Designing a minibinder for a DUF4158 domain-containing protein

The target is a DUF4158 domain-containing protein from cyanobacteria (Cyanophyceae), and the sequence used here may be just one domain of it.

Target sequence: MPTVSDTAYPRLKSHPTERELEIIYTPTAEERDLAQQSTKGQAAYIGFLILLKTFQRLGYPVPVSDVPAAIVQHIVVTSQMAITRANLASYDASSTRKRHLAVIRTFLNLRPYRSEAQAVMLSAMEFAIMNKHDLVDLINIAIEELVRQRYELPSFSRLLRTARKVRHRANQAIYAHVSDSLSAASKQQIDSLLQAETETETQTTDWNRLKQDPGRPTIGRFNRAN

Starting binder sequence: SKEQLIRVAAVLAYIPLKYNILVSDEIAAEFEKAANGEMDEAELRKFGDKLAPVIFEAFTEASGSDSRRQKRKNERFARRIVRIAFKFGLSD

Co-folded model of the target and the binder:
């Protein structure tokens, strides 16, 4: 089963290079002006800029507490402020952060992740499954399309569940196609054999749960053997 | 015969269809290859050997049990199912 690190799902580097800090995480004049207009006080100003630069990089918001120290420090230093991470401790839970996110989404021209975005993600994966069956490929293609259309990204868990559902439907279609040459009589004979084996080995209503939620990840099934 | 081997592939596919088993890209592509008559008997038996642990793992995860007794039962069940597919497909 793929993890976040196996895909192109954006993540912050714990230790960006000096060049990456300068190119990616240095606020522009326009971004500094927006922060100045939107905030009161040094802590809110820095919190806003950290949120803006990381949201811009990731395509989704993260708590300031999850931002690597090197990135926080770079933004503090380039803003010529004397703010520490302790000064930002209450920001992540604040209504102020919520207000800042609304401003930042507008500035970044990001479309909300709602039913339209879900359709874009699903369509991208359904198109991709025709040529690429790997879950990592489905996830990466969906991320690329959501970014191209200016959507805020969903959680990795949502991407993975959707990719698994698309894959499951493709698996079922292949099984149905391959098994379609069996006569009804042969299917009935096989069904009888399978029922007898199932009754003696397991009483597993858990198999019915798999049918009901095919997108749910299962531990170990698709490890290195995939 | 080629028709018999395609029939074995059909029975092997019917099992994960019935039990809603999710498989990797590689295994899904091997089903298509087998259905097109592109596997000889040795290749198809290797595919069956590859499929048995996938079925075994699916049963084990669904049961939620880590007991060695239940795992051995699930493994025997998965292997027996694959053998049934070969007996059925190669008959006649």
């Amino acid at each position: 089963m793929p993890t976040v690190s196996d895909t192109a799902y954006p993540r912050l580097k714990s230790h960006p290079t000096e060049r990456e800090l300068e190119i990616i995480y240095t606020p522009t004049a326009e971004e500094r002006d927006l922060a100045q207009q939107s905030t009161k006080g040094q802590a809110a100003y820095i919190g806003f800029l950290i949120l803006l630069k990381t949201f811009q990089r990731l395509g989704y918001p993260v708590p300031v507490s999850d931002v690597p120290a090197a990135i926080v420090q770079h933004i503090v230093v380039t803003s010529q402020m004397a703010i520490t991470r302790a000064n930002l401790a209450s920001y992540d839970a604040s209504s102020t952060r919520k207000r800042h996110l609304a401003v930042i989404r507008t500035f970044l021209n990001l479309r909300p992740y709602r039913s339209e975005a879900q359709a874009v993600m699903l369509s991208a994966m359904e198109f991709a499954i025709m040529n690429k069956h790997d879950l990592v490929d489905l996830i990466n293609i969906a991320i690329e399309e959501l970014v191209r259309q200016r959507y805020e990204l969903p959680s990795f868990s949502r991407l993975l569940r959707t990719a698994r559902k698309v894959r499951h439907r493709a698996n079922q279609a292949i099984y149905a196609h391959v098994s379609d040459s069996l006569s009804a009589a042969s299917k009935q004979q096989i069904d009888s054999l399978l029922q007898a084996e199932t009754e003696t080995e397991t009483q597993t209503t858990d198999w019915n749960r798999l049918k009901q939620d095919p997108g749910r990840p299962t531990i170990g099934r698709f490890n290195r053997a995939n | 015969s080629k028709e018999q081997l395609i029939r074995v592939a059909a029975v092997l596919a019917y099992i994960p269809l019935k039990y809603n088993i999710l498989v990797s890209d590689e295994i899904a592509a091997e089903f298509e290859k087998a259905a097109n008559g592109e596997m000889d008997e040795a290749e198809l038996r290797k595919f069956g050997d590859k499929l048995a642990p996938v079925i075994f793992e699916a049963f084990t995860e669904a049961s939620g049990s880590d007991s060695r007794r239940q795992k051995r039962k699930n493994e025997r069940f998965a292997r027996r199912i694959v053998r049934i597919a070969f007996k059925f497909g190669l008959s006649d």

The site is mostly helical. It offers the aromatic rings of Tyr175 and Trp207 and a nonpolar stretch formed by Val178, Leu182, Ile190, Leu193 and Leu194, with polar residues such as His168, Asp191 and Glu197 nearby. The binder has 92 residues, so any higher number belongs to the target. All structures and binding outcomes here are computed, not measured.

Binder Glu26 has no steady partner, while Glu32 rests against target Ile174. Should Glu26→Lys/Glu32→Met be considered a gain of binding over the start? No, predicted binding is about the same. Met32 keeps Ile174 and adds His177, and Lys26 stays free. Neither negative charge seems essential, but the starting design stays.

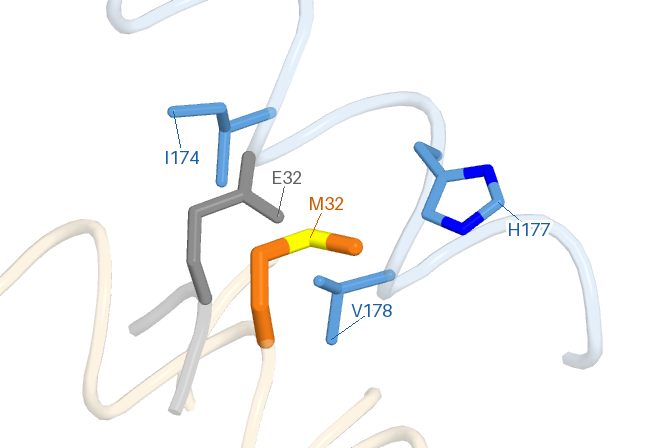
Glu32→Met near target Ile174, His177 and Val178, with the old side chain gray, the new one orange and target residues blue. In every panel, a dashed line is a polar contact in that particular model; the text follows the consensus of the predictions, so the two can differ.

Binder Glu32 touches Ile174, Ala35 touches Val178, and Phe77 lies against Glu197, Thr198 and Glu201. How would you rate Glu32→Arg/Ala35→Ile/Phe77→Trp for affinity: positive, negative or null? Strongly negative, by prediction. No reliable binding arrangement emerges. All three side chains grow, so crowding is plausible, though none can be singled out.

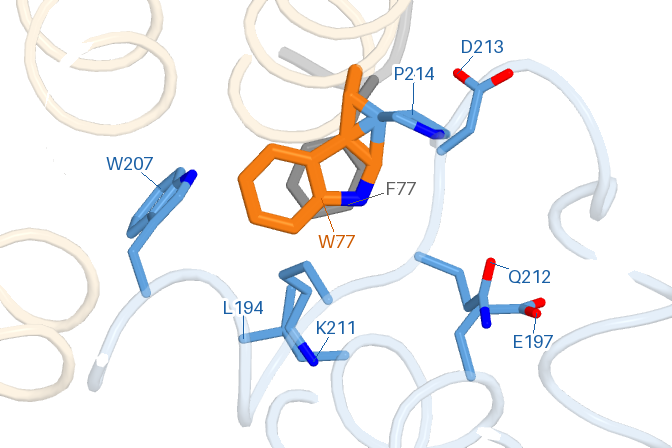
Phe77→Trp with target Leu194, Glu197, Trp207 and Lys211.

Binder Arg7 only grazes Leu182, and Ala28 just reaches Asn171 and Ile174. Does Arg7→Trp/Ala28→Trp gain or lose affinity? It loses a great deal of predicted affinity, and its placement becomes uncertain. A light contact may not mean there is room for tryptophan.

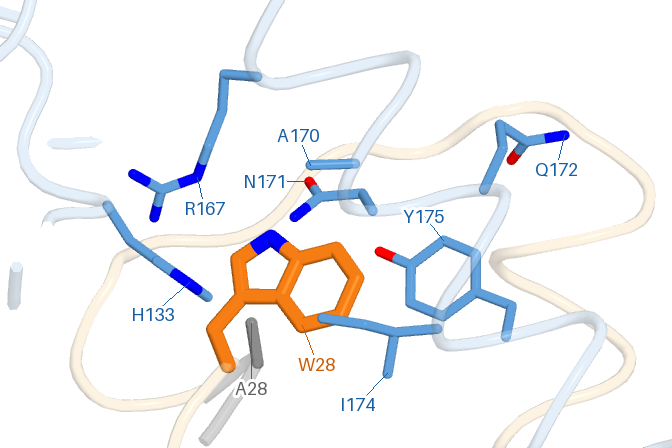
Ala28→Trp, overlaid on the earlier pose, near target His133, Asn171 and Ile174.

Binder Ala13, in the first helix, sits against Tyr175 and Val178, while Phe77, in the fourth, meets Glu197, Thr198 and Glu201. Does Ala13→Arg/Phe77→Leu improve binding, or is it a liability? It is a large predicted liability, leaving no trustworthy contacts to inspect. A long, charged arginine probably fits poorly in alanine's place, although losing the ring at 77 may also matter.

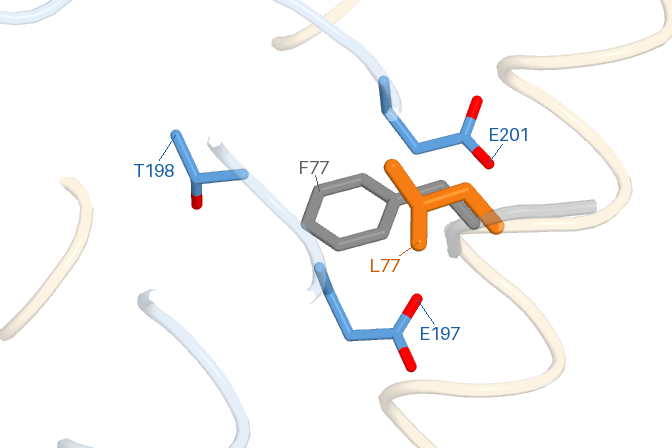
Phe77→Leu, overlaid on the earlier pose, with target Glu197, Thr198 and Glu201.

Binder Ala10 touches Leu182, Arg80 forms salt bridges with Glu197 and Glu201, and Phe88 covers Ser186, Gln189 and Ile190. Does Ala10→Met/Arg80→Tyr/Phe88→Leu hurt binding? Yes, modelled binding suffers badly. Met10 adds Ser179 and Ser181, but binder Val11 loses Leu182. Tyr80 touches Glu197 without either salt bridge, and Leu88 keeps only Ile190. The lost charge pairing and packing probably outweigh the additions.

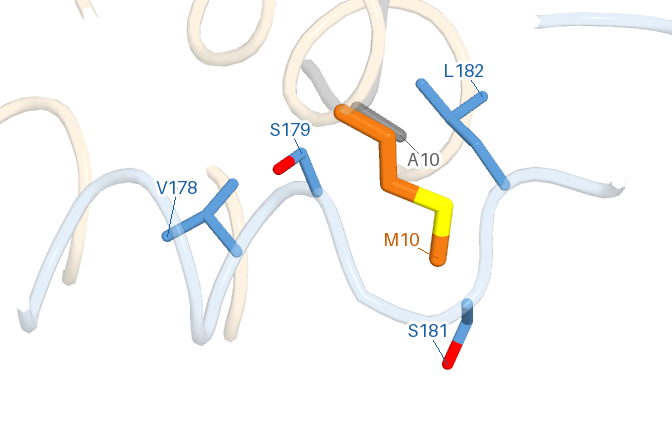
Ala10→Met beside target Ser179, Ser181 and Leu182.

Binder Ala9 brushes Val178, while Tyr14 lies against Leu182, Lys187, Ile190 and Asp191, hydrogen-bonding to the last. Should Ala9→Ser/Tyr14→Val count as a gain of binding? No, the computed effect is roughly neutral, and the start is kept. Ser9 still brushes Val178, and Val14 retains only Ile190. Binder Ile15 now meets Leu194, which might compensate, but the contacts do not really explain why so much loss is tolerated.

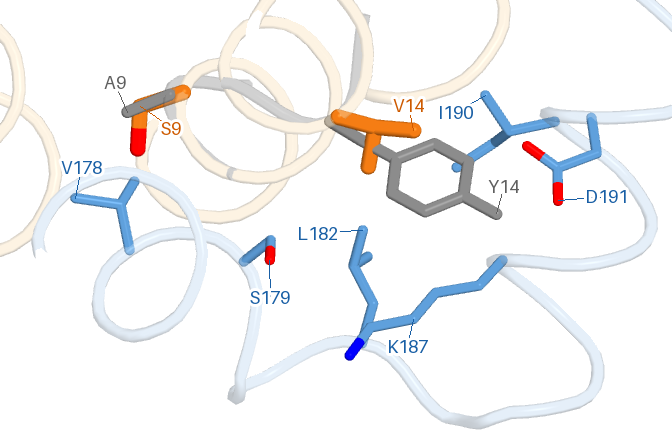
Tyr14→Val and Ala9→Ser with target Val178, Leu182, Ile190 and Asp191.

Binder Ala10 meets Leu182, Pro16 meets Tyr175, and Phe88 spans Ser186, Gln189 and Ile190. Is Ala10→Arg/Pro16→Val/Phe88→Leu positive, negative or null for affinity? Negative, in the prediction. Arg10 adds Val178 and a hydrogen bond to Ser181, Val16 keeps Tyr175, and Leu88 touches Ile190 and Leu193. However, binder Val11 loses Leu182, Leu22 loses Arg167, and Ile21 loses its backbone hydrogen bond to Tyr175. These indirect losses may contribute to the cost.

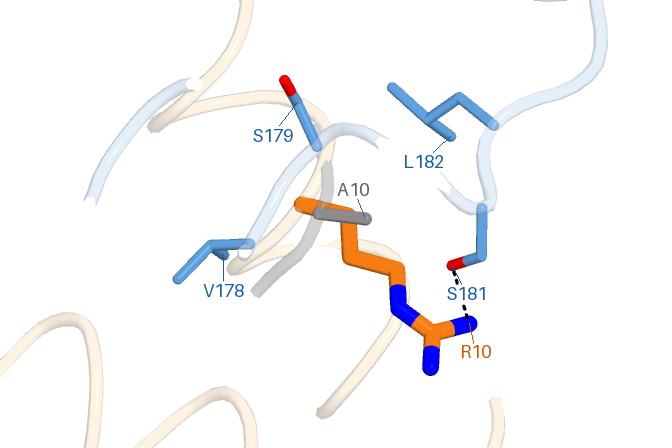
Ala10→Arg beside target Val178, Ser181 and Leu182.

Binder Ala9 skims Val178, while Ile21, in a loop, and Phe31, in the second helix, engage Tyr175 by a backbone hydrogen bond and by packing, respectively. Does Ala9→Gly/Ile21→Thr/Phe31→Ile gain or lose affinity? It is predicted to lose heavily, and the binder cannot be placed with confidence. Glycine may loosen the first helix, and the smaller side chains may weaken the support around Tyr175.

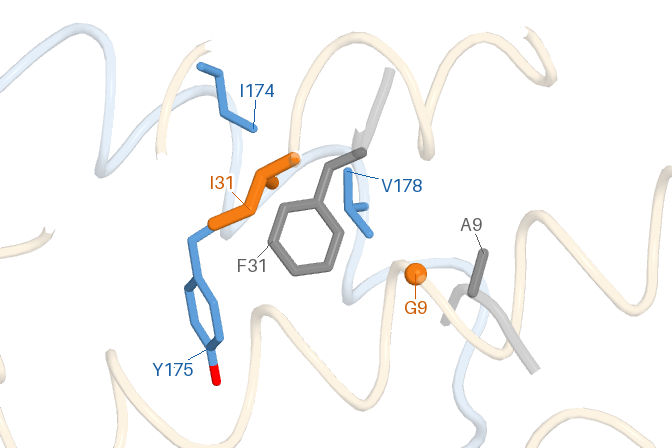
Phe31→Ile and Ala9→Gly with target Ile174, Tyr175 and Val178.

Binder Ala10 and Tyr14 share Leu182, Tyr14 also reaches Lys187, Ile190 and Asp191, and Leu22 leans on Arg167 and His168. Is Ala10→Tyr/Tyr14→Leu/Leu22→Ala an improvement or a liability? It is a severe liability for computed binding, with no dependable pose. Since position 14 tolerates valine, suspicion falls more on bulk at 10 or trimming at 22.

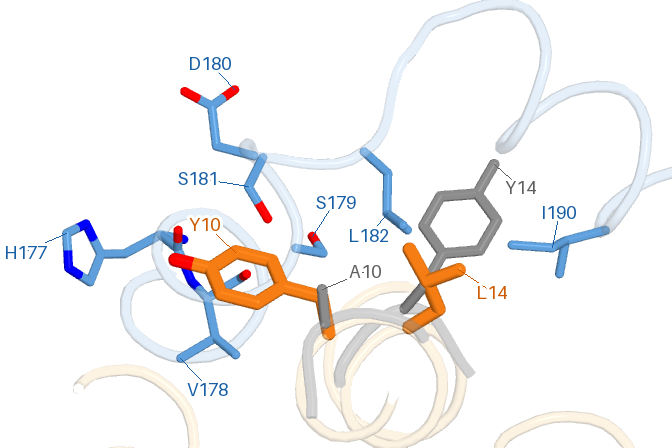
Ala10→Tyr and Tyr14→Leu, overlaid on the earlier pose, near target Val178, Leu182 and Ile190.

Binder Leu22 lies against Arg167 and His168, and Phe88 against Ser186, Gln189 and Ile190. Does Leu22→Asp/Phe88→Tyr hurt binding? No, it is predicted to help, and this becomes the best design so far. Asp22 hydrogen-bonds to His168. Tyr88 keeps the ring's packing and adds hydrogen bonds to Ser186 and Gln189, while binder Arg76 gains a salt bridge with Glu201. Both changes appear to give polar target residues a polar partner, though their shares cannot be separated. Both are carried forward.

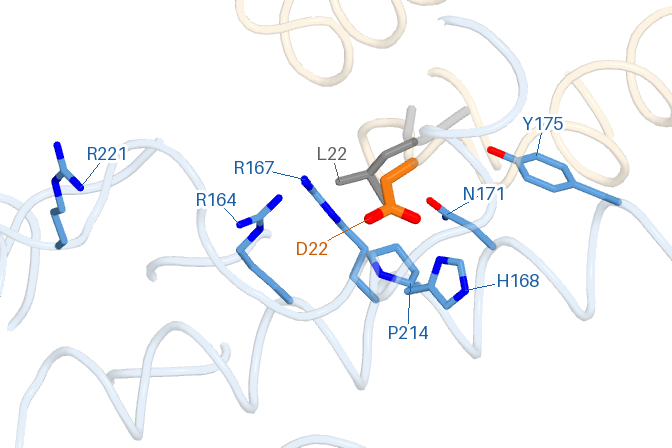
Leu22→Asp among target Arg164, Arg167, His168 and Asn171.

In this new background, binder Phe77 touches Glu197, Thr198 and Trp207, and Ala9 still grazes Val178. Should Ala9→His/Phe77→Pro be considered a gain of binding? No, predicted binding falls steeply. His9 remains peripheral, Pro77 touches only Glu201, and the binder shifts. Despite new contacts elsewhere, binder Tyr19 loses Trp207, Ala62 loses Leu210, and Ile21 loses its bond to Tyr175. Proline lacks a backbone amide hydrogen and plausibly distorts the fourth helix.

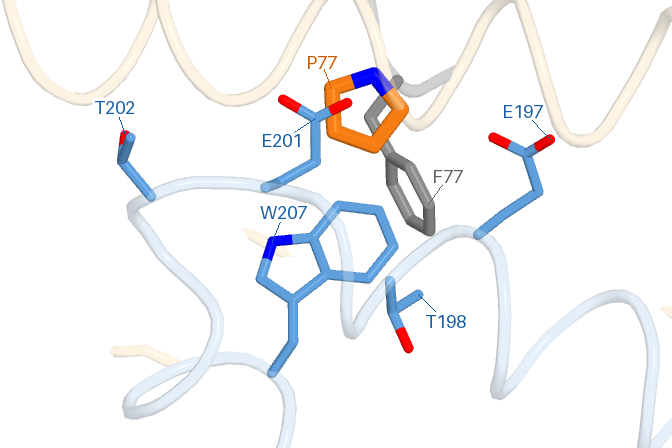
Phe77→Pro with target Glu197, Thr198, Glu201 and Trp207.

Binder Ala13 meets Tyr175 and Val178, Val23 meets Tyr175 and bonds through its backbone to Asn171, and Phe59 rests on Trp207 and Leu210. Would you rate Ala13→Tyr/Val23→Gln/Phe59→Asn positive, negative or null? Very negative for expected affinity. The complex is too uncertain to read, but crowding at 13 and lost nonpolar packing at 23 and 59 are reasonable guesses.

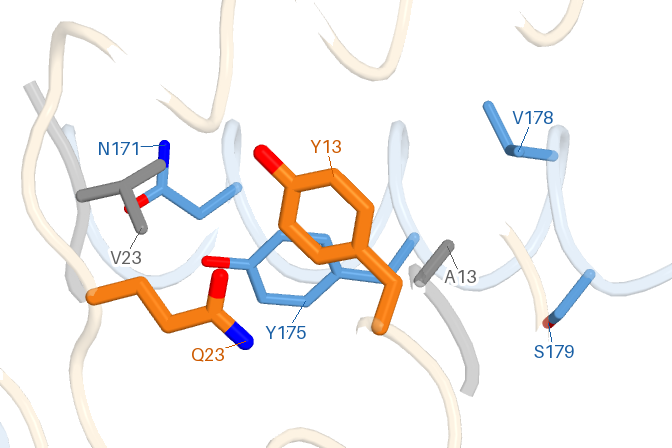
Val23→Gln and Ala13→Tyr, overlaid on the earlier pose, with target Asn171, Tyr175 and Val178.

Binder Pro16 and Leu17 both touch Tyr175, while Glu61 only skims Thr218 and Ile219. Does Pro16→Phe/Leu17→Tyr/Glu61→Gln gain or lose affinity? It gains predicted affinity, so all three changes join the best design so far. Phe16 keeps Tyr175, Tyr17 spreads across Gln172, Tyr175 and Ala176, and Gln61 has no steady partner. Binder Ile15 replaces Lys18 against Leu194, and Ser63 loses Asp206. Broader aromatic packing and removal of a helical proline may both help, but neither is tested alone.

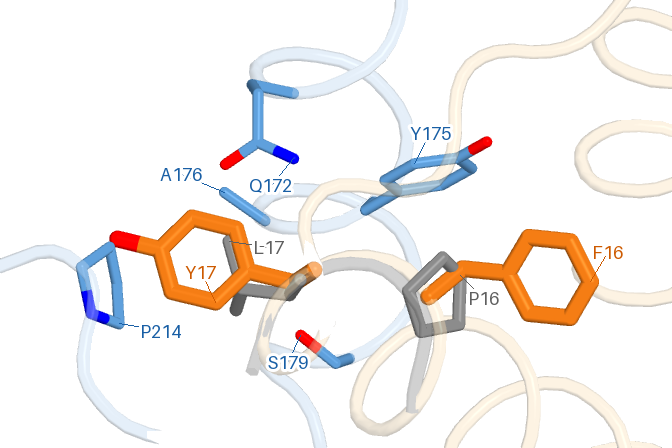
Leu17→Tyr and Pro16→Phe with target Gln172, Tyr175 and Ala176.

Binder Ser63 now makes no lasting contact, and Ile84 lies against Leu193 and Glu197. Does Ser63→Phe/Ile84→His improve binding, or is it a liability? It is a predicted liability. Phe63 reaches Trp207, and His84 keeps both partners while hydrogen-bonding to Glu197. Binder Tyr14 gains Ser179 and Tyr19 loses Lys211. These contacts do not explain the decline, though partly burying a polar histidine could carry a cost.

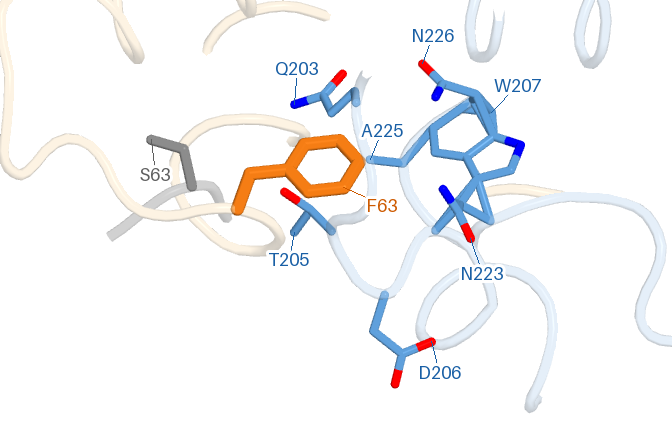
Ser63→Phe near target Asp206 and Trp207.

Binder Ala10 touches Leu182, and Asp22 hydrogen-bonds to His168. Does Ala10→Leu/Asp22→His hurt binding? Yes, it greatly hurts modelled binding, and no convincing pose remains. Leucine may be too large here, and histidine gives up a negative charge near target Arg167 and His168.

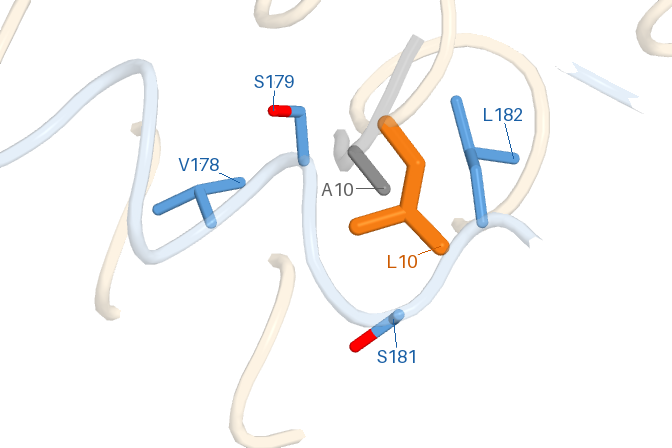
Ala10→Leu beside target Val178, Ser181 and Leu182.

The best design overall carries Pro16→Phe/Leu17→Tyr/Leu22→Asp/Glu61→Gln/Phe88→Tyr. It is predicted to bind far better than the start, and its interface is modelled with confidence.

Final binder sequence: SKEQLIRVAAVLAYIFYKYNIDVSDEIAAEFEKAANGEMDEAELRKFGDKLAPVIFEAFTQASGSDSRRQKRKNERFARRIVRIAFKYGLSD

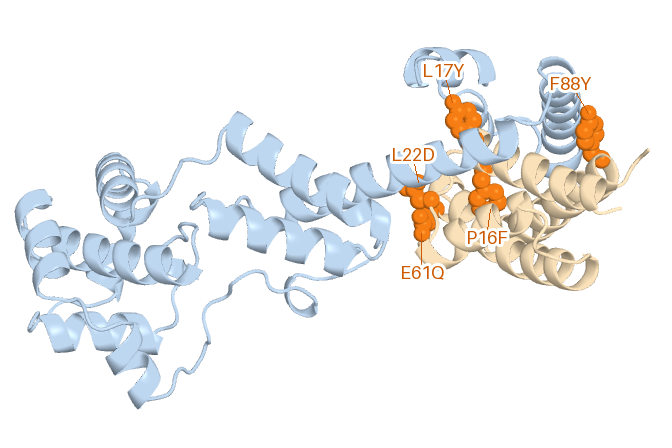
The final complex, with the target pale blue, the binder pale orange and side chains that differ from the start as orange spheres.

So what does this target want? The predictions favor surrounding target Tyr175 with rings at binder positions 16, 17 and 31, a small alanine at 13, and a loop whose backbone bonds to Tyr175 and Asn171. Binder Ala10, Val11, Ile15, Ala35, Ile81 and Ile84 cover the nonpolar stretch, Phe59 meets Trp207, and Phe77 lies on Glu197 and Thr198. At the polar patches, the favored design places aspartate at 22 against His168, tyrosine at 88 against Ser186 and Gln189, lysine at 18 against Asp191, and arginine at 80 against Glu197 and Glu201.

The predictions disfavor every design that enlarges Ala10 or Ala13, replaces Phe77, or puts leucine at 88, and they suggest caution with new proline or glycine in helices. Because the changes come in groups, these are patterns rather than isolated effects. Added contacts alone are a poor guide, and the predictions favor matching the local chemistry while preserving the fit around target Tyr175.